# Tuning an antibody Fv against the PX domain of sorting nexin-41

Our target is the PX domain of Candida albicans sorting nexin-41: NDSQLQVDIINSEKLVNSSVIVYTIELSSPTTKIVVKRRYSEFKSLRDNLLKLFPTLIIPPIPEKHSILSYLLNTINHSHEISIIEMRKRYFKMFLDDLIFQSDYKLKNCPLLHKFFDPNYELC

We start from this Fv, its heavy chain (HC) and light chain (LC) each numbered sequentially: VH: EVQLVQSGAEVKKPGSSVKVSCKASGYNFTDLYLHWVRQAPGQGLEWIGEITALDDTIKYNQKFKDRATLTVDKSTSTAYMELSSLRSEDTAVYYCARRPGPFQRVEKNVWGQGTLVTVSS VL: DIQMTQSPSSVSASVGDRVTITCKASQSVGGNLAWYQQKPGKSPKLLIYNALNLQSGVPSRFSDSGSGTDFTLTISSLQPEDFATYFCQQLYGTPFTFGGGTKVEIK

A model of the two together, with the target as the first chain:
């Protein structure tokens, strides 16, 4: 275990001419950083595929794309979108923390997790 | 213990093709994330491409894109690299290797023993 | 293509010496850099994958450091078995290019 290894969701941005939000993920140690950009559907795809490969693995859920709570908050005030984005960042971080810092060898050997942090495999 | 065992040396004429095999043992084959690298005599290392056994995803060095073909056969736990339209400058030792990645232990990133391919008229 | 410039091309050193090998990338590769050792007639062997190294198998005399474009491999006290050629490889952008190599010779 490397207690100095960290994963953070350091930014979010809306793609030009799109409703898609892209999250910037930083995986870091004291000496190095890897930065990738991933959208909601890539988090969902990773989770869904890992659950197929490891059906007994317990992973925290990712937030629903269109939750009824998100709808209600949108109708109340205009700063609502910022709160939803910050909630998603928190859940995405929890999700990645669980994947990266588990001791399960099978999960850490899985190419899907490796590719998620590989900038050459930025899918959609 | 993990191993990558490659096919034997080959002598080829220009214009022909070669297919090098790389048999994996000691792995769960769907965990394999292989790249192919060559080394001309007395020279440095040149990356050809990589293939993921789980989903057959392939990335090629554009230099080889039109001549190299990477495949896997899950039933035999074997990866293949085929290089066509061979030239004398393709003479090299060809390696398969497990690609380094995050969260993986260094000792599990093994290389095959190499396959010498000699192209001569 | 990202060029990897490795220096020196060779070094002669005595057992116990500190040896430093550098690798420069033509653009930032972040932490996506690996170091390999190759002995004559043998396959390369991965020594260090700087990004996210999980602490395994490498003698403690080997260490790496680097920022974006500039990376070093250090052998703190050279041993007779360290006679080899060392390569860096960037794993940031395809093609995943290698440095030209550094031959370490024991005096």
């Amino acid at each position: 275990n490397d207690s100095q290894l960290q994963v953070d969701i350091i930014n979010s941005e809306k793609l030009v001419n799109s409703s898609v939000i892209v999250y910037t993920i930083e995986l870091s140690s004291p000496t190095t950083k890897i930065v990738v950009k991933r959208r909601y559907s890539e988090f969902k795809s990773l989770r869904d595929n890992l659950l197929k490969l490891f059906p007994t693995l317990i992973i925290p859920p990712i937030p629903e794309k269109h939750s009824i709570l998100s709808y209600l908050l949108n109708t109340i005030n205009h700063s609502h979108e910022i709160s939803i984005i910050e909630m998603r960042k928190r859940y995405f971080k929890m999700f990645l923390d669980d994947l990266i810092f588990q001791s399960d060898y099978k999960l850490k050997n899985c190419p899907l997790l490796h590719k998620f942090f590989d900038p050459n495999y930025e899918l959609c | 213990e993990v191993q990558l065992v490659q096919s034997g040396a080959e002598v080829k004429k220009p214009g022909s093709s070669v297919k090098v095999s790389c048999k994996a043992s000691g792995y769960n084959f769907t965990d394999l994330y292989l790249h192919w690298v060559r080394q001309a005599p007395g020279q440095g290392l040149e990356w050809i491409g990589e293939i993921t056994a789980l989903d057959d995803t392939i990335k090629y060095n554009q230099k080889f894109k039109d001549r190299a073909t990477l495949t896997v056969d899950k039933s035999t736990s074997t990866a293949y690299m085929e290089l066509s339209s061979l030239r004398s400058e393709d003479t090299a030792v060809y390696y398969c290797a497990r690609r380094p990645g995050p969260f993986q232990r260094v000792e599990k990133n093994v290389w095959g023993q190499g396959t010498l391919v000699t192209v001569s008229s | 293509d990202i060029q990897m410039t490795q220096s020196p091309s060779s070094v002669s050193a005595s057992v116990g010496d500190r040896v430093t090998i550098t690798c420069k990338a033509s653009q930032s590769v972040g932490g996506n850099l690996a170091w390999y050792q190759q002995k004559p007639g043998k396959s390369p062997k991965l020594l260090i994958y700087n990004a996210l190294n999980l602490q395994s198998g490498v003698p403690s005399r080997f260490s790496d450091s680097g920022s974006g474009t500039d990376f070093t491999l250090t052998i703190s006290s050279l041993q007779p078995e360290d006679f080899a050629t060392y390569f860096c490889q960037q794993l940031y952008g395809t093609p995943f290019t290698f440095g030209g190599g550094t031959k370490v010779e024991i005096k």

Every structure here is predicted, and every judgment about binding is computed from those structures, not measured.

## Around target P111 to Y121

We begin with HC L32H, in CDR-H1, where the leucine only grazes target P111. The mutation is expected to hurt, and the model cannot place the variant with confidence. So faint a contact hardly explains that; perhaps the leucine supports its own loop. The starting design remains the current lead.

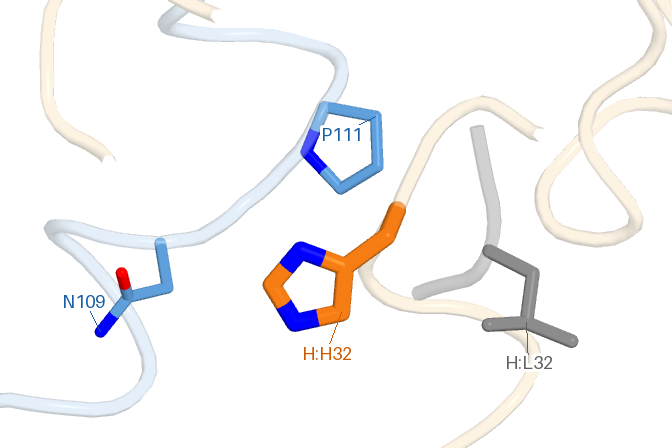
HC L32H near target N109 and P111, with the old side chain gray, the new one orange and target residues blue. These views use one predicted model apiece and draw its polar contacts as dashes; some don't hold up in repeat predictions, and the text doesn't count them.

Next comes LC G93A, in CDR-L3, at a glycine that brushes target N120. By the model, this variant is less likely to bind than the current lead, so we leave it behind. Its pose is uncertain, but the loop may need glycine's flexibility or lack room for a methyl group.

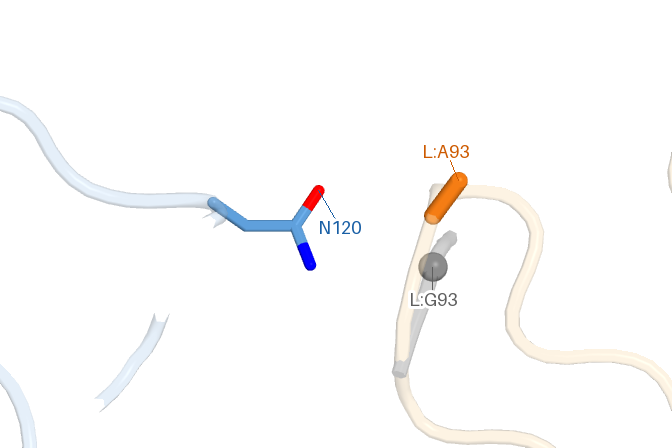
LC G93A beside target N120.

Now consider HC Y33F, in CDR-H1. The tyrosine rests against target H114 and K115, both helical, and hydrogen-bonds to target D118. The modelled interface improves greatly, and this becomes the current lead. Phenylalanine gives up the hydrogen bond, keeps both helix contacts and adds target Y121. Elsewhere, HC L54 gains target P111, while LC A51 loses target I34. Burying a hydroxyl here plausibly costs more than its hydrogen bond repays.

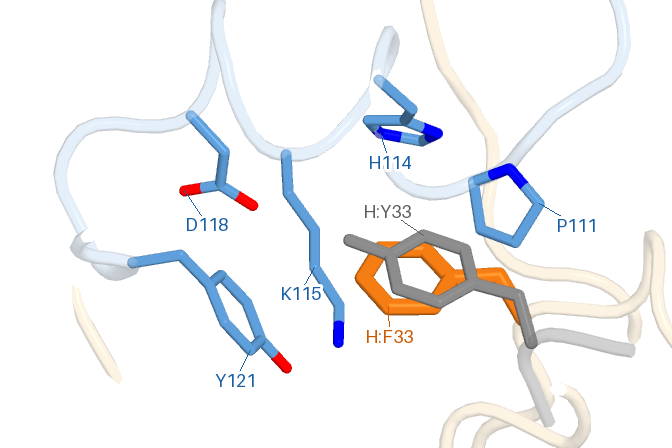
HC Y33F among target P111, H114, K115, D118 and Y121.

## The CDR2 loops

LC L54P replaces a CDR-L2 leucine lying against target D2. The modelled interface holds about steady, and we keep the current lead. Proline only skims D2, while LC L52 picks up target S29. The contact with the target's N-terminus seems to contribute little.

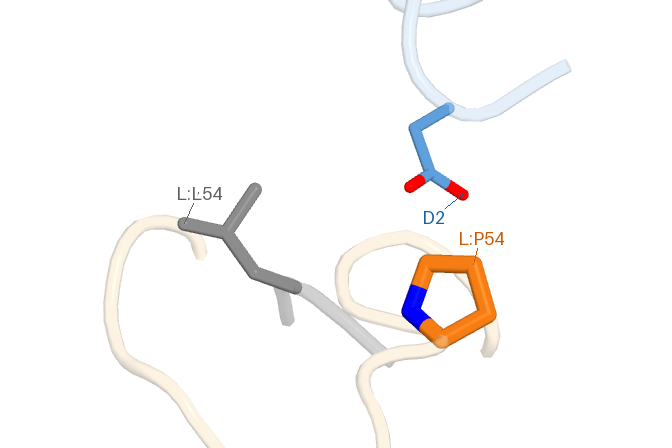
LC L54P near target D2, with the old binder overlaid on the new pose.

In CDR-H2, HC T52M changes a threonine that touches target P111 and K115 and hydrogen-bonds to the latter. This is expected to make little difference, and it is not carried forward. Methionine touches both residues without the hydrogen bond. HC R99 gains a hydrogen bond to target H114, but HC F33 loses contact with target K115, so gains and losses may cancel.

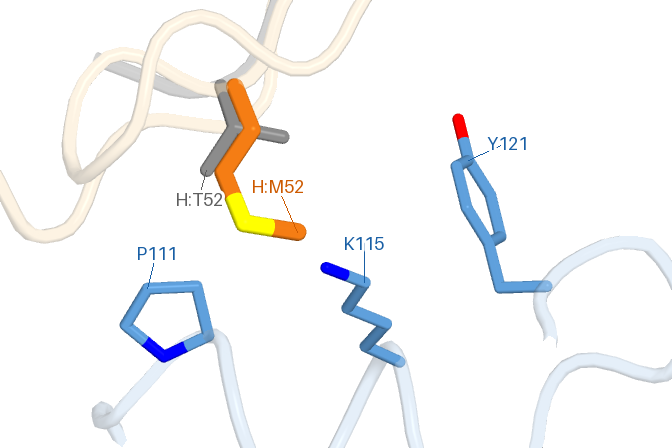
HC T52M with target P111, K115 and Y121.

What about LC N50Q, which lengthens a CDR-L2 amide sitting against target T32? By the model, binding is about as likely as before, so the current lead stands. Glutamine keeps the contact and adds a hydrogen bond to T32. That bond may simply replace one made with water.

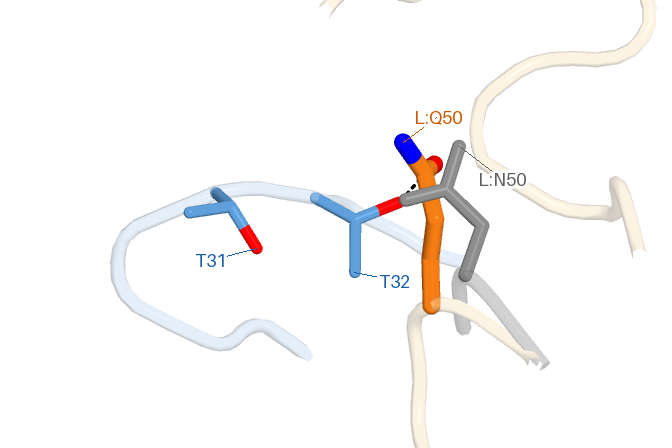
LC N50Q beside target T31 and T32.

Two positions along, LC L52Q replaces a leucine that meets target L5, S28 and I34. The modelled interface deteriorates, and leucine stays. Glutamine makes only a glancing contact with target T31; meanwhile, HC T57 loses target Y121 and LC N32 loses target I34. A polar amide is probably a poor partner for this largely hydrophobic patch.

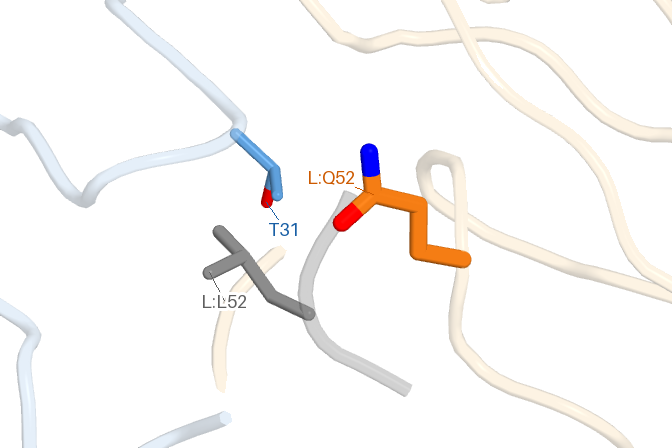
LC L52Q near target T31, with the old binder overlaid on the new pose.

## Facing target H114 and the D118 loop

We return to CDR-H1 for HC F33W, where phenylalanine contacts target H114, K115 and Y121. The variant is expected to bind about as well as the current lead, which we keep. Tryptophan adds target P111, but HC L54 loses that same contact, and LC T94 loses its backbone hydrogen bond to target N120. A larger ring fits, which suggests that tyrosine's drawback is its hydroxyl rather than its size.

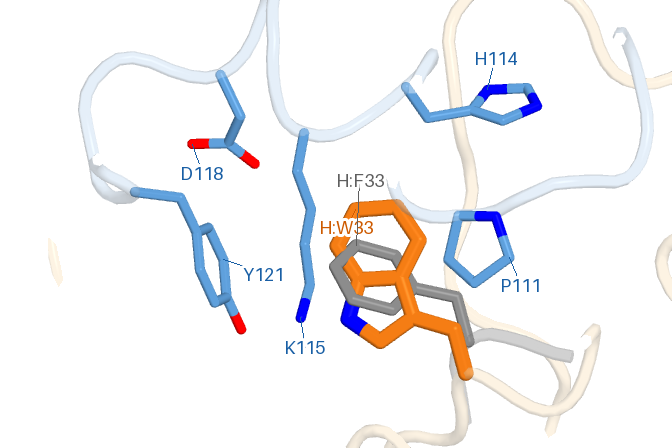
HC F33W among target P111, H114, K115, D118 and Y121.

HC R99L takes us to CDR-H3, where arginine forms a salt bridge with target D118. This variant is expected to be a much weaker binder, and it is dropped. There is no reliable pose to inspect. Still, D118 also lies near the acidic HC E50, so removing the positive charge may both break an attraction and leave a repulsion unbalanced.

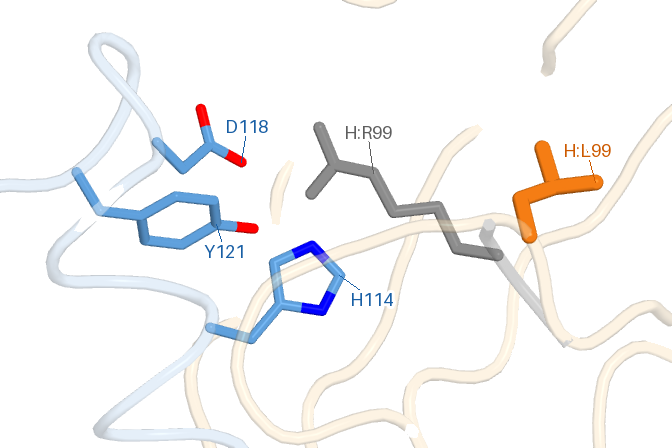
HC R99L with target H114, D118 and Y121, the variant overlaid on the earlier design's pose.

In CDR-L3, LC T94Y alters a residue whose backbone hydrogen-bonds to target N120. The model makes binding less likely, so we retain threonine. Tyrosine leans on N120 and hydrogen-bonds to target Y121, yet the original bond disappears, as does the one from HC K59 to the backbone of target N120. The bulky ring seems to disturb more than it adds.

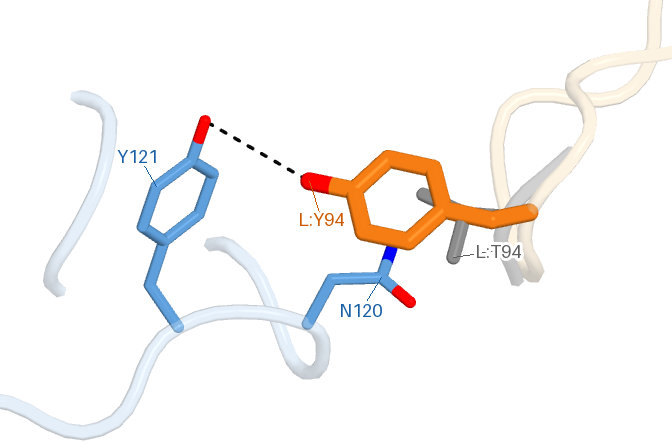
LC T94Y beside target N120 and Y121.

## The target strand at K33

LC G31A sits in CDR-L1, where glycine shares a backbone-to-backbone hydrogen bond with target K33. Here the modelled interface deteriorates, and the current lead is unchanged. Alanine touches K33, but the bond is gone. Glycine probably allows a backbone shape, or a closeness to the strand, that alanine cannot match.

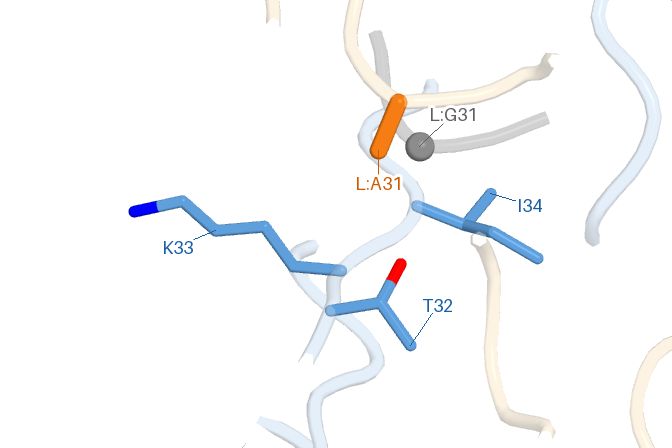
LC G31A along target T32, K33 and I34.

## The heavy-chain loops near target F117 and Y121

Our next trial, HC T57Y, replaces a CDR-H2 threonine nestled against target Y121. The mutation is expected to hurt badly, and we set it aside. The model finds no trustworthy placement, so crowding by the larger ring is only a guess at the cause.

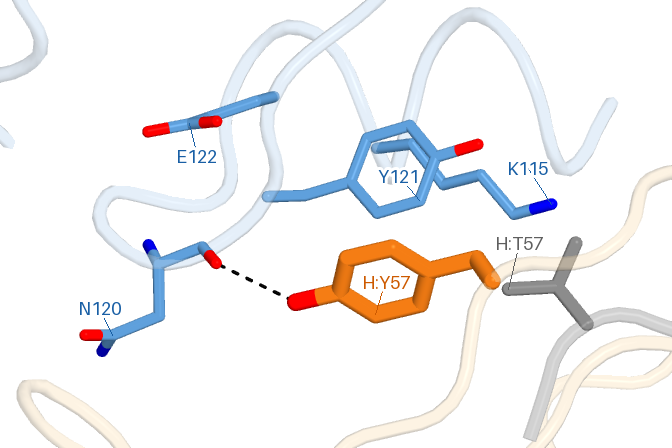
HC T57Y with target K115, N120, Y121 and E122.

With HC F103V, we change a CDR-H3 ring that reaches target L27, I100, K108, L113 and F117. A weaker binder is expected, so phenylalanine stays. Valine retains L113 and F117 and touches target H114, but loses the other partners. It is probably too short to fill this mostly hydrophobic site.

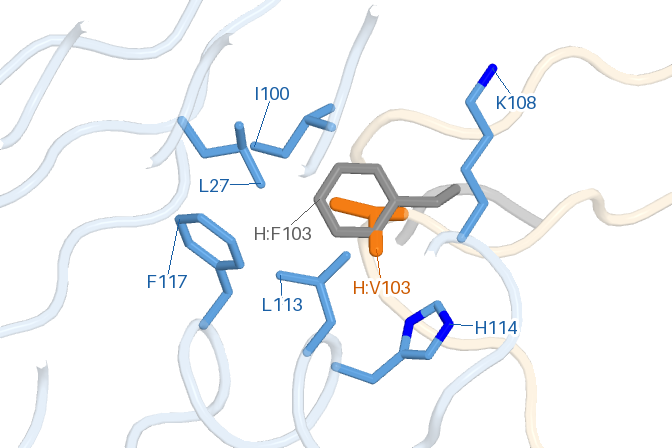
HC F103V among target L27, I100, K108, L113, H114 and F117.

HC T52V revisits the threonine that contacts target P111 and hydrogen-bonds to target K115. By the model, this variant is more likely to bind, and it becomes the current lead. Valine sits against target K115 and Y121, and HC T57 now supplies a hydrogen bond to that lysine, although LC N32 eases away from target I34. Since methionine brings no gain, the preference seems to be for a compact, branched, nonpolar side chain.

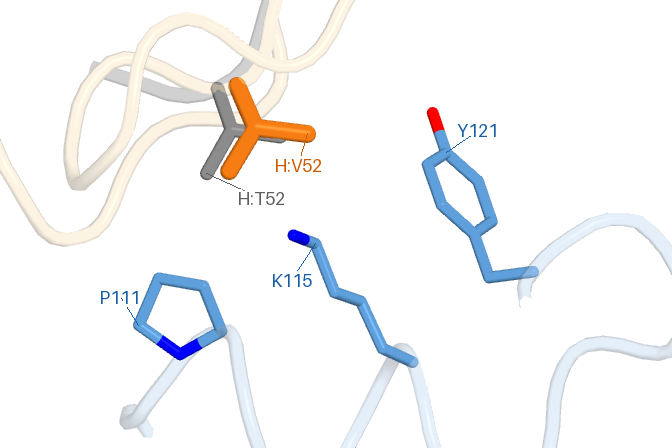
HC T52V with target P111, K115 and Y121.

## The light-chain loops near target I34 and L5

In CDR-L1, LC N32Y replaces an asparagine that now scarcely reaches target I34. The mutation is expected to help, and it joins the current lead. Tyrosine lies against target I34 and P119 and hydrogen-bonds to the backbone of target F117. Its ring likely spans the gap between strand and loop, giving the hydroxyl a partner too.

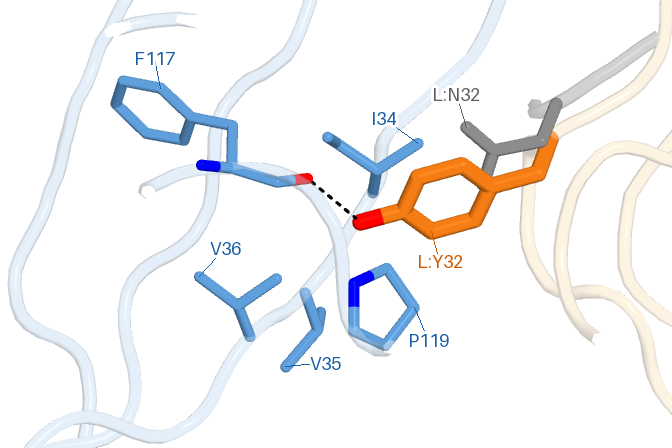
LC N32Y among target I34, V35, V36, F117 and P119.

Then we have LC L54F, at a leucine that now contacts target L5. The modelled interface is about as good as before, and the mutation is not kept. Phenylalanine retains L5 and reaches target I100, F101 and K108. The contacts do not explain the lack of gain, though proline's similar result suggests a tolerant position.

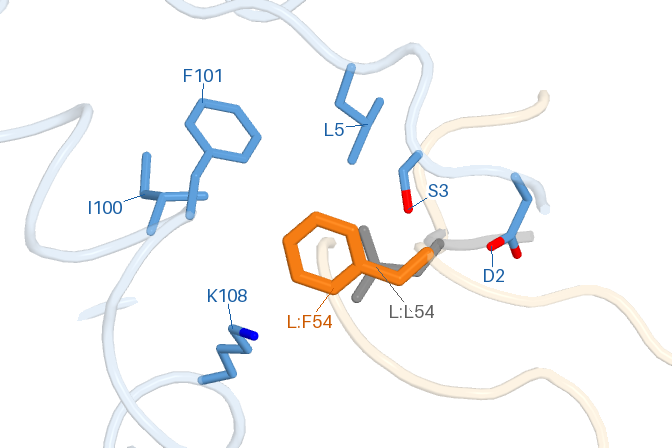
LC L54F with target D2, S3, L5, I100, F101 and K108.

## The interface as a whole

The best design in this series carries HC Y33F, HC T52V and LC N32Y. Its interface is confidently predicted, and it is expected to be a much stronger binder than the start.

Here is its sequence: VH: EVQLVQSGAEVKKPGSSVKVSCKASGYNFTDLFLHWVRQAPGQGLEWIGEIVALDDTIKYNQKFKDRATLTVDKSTSTAYMELSSLRSEDTAVYYCARRPGPFQRVEKNVWGQGTLVTVSS VL: DIQMTQSPSSVSASVGDRVTITCKASQSVGGYLAWYQQKPGKSPKLLIYNALNLQSGVPSRFSDSGSGTDFTLTISSLQPEDFATYFCQQLYGTPFTFGGGTKVEIK

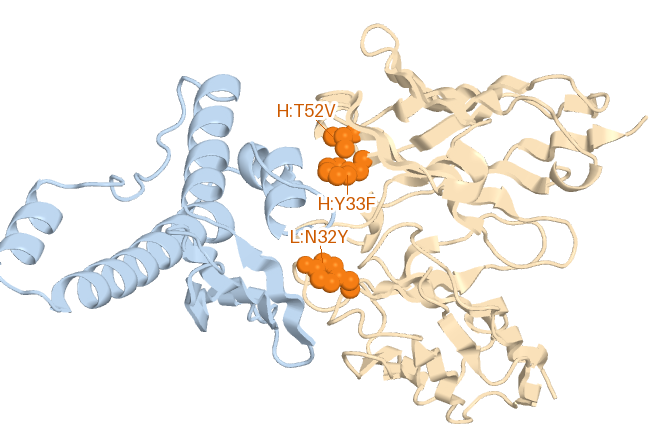
The whole final complex, with the target pale blue, the binder pale orange and side chains that differ from the start as orange spheres.

So what does this target want? Around target K115 and Y121, the predictions favor an aromatic ring without a hydroxyl at HC 33 and a compact hydrophobe at HC 52. They favor arginine at HC 99 opposite target D118, and a large nonpolar ring at HC 103 near target L27, L113 and F117. Along the target strand, they favor glycine at LC 31 for backbone pairing, tyrosine at LC 32 to bridge target I34 and P119, and leucine at LC 52.

LC 50 and LC 54 tolerate the substitutions tried, without benefiting from extra contacts. The predictions argue against histidine at HC 32, bulky rings at HC 57 or LC 94, and even a methyl group at LC 31 or LC 93. They also disfavor making LC 52 polar, shrinking HC 103 or removing the charge at HC 99.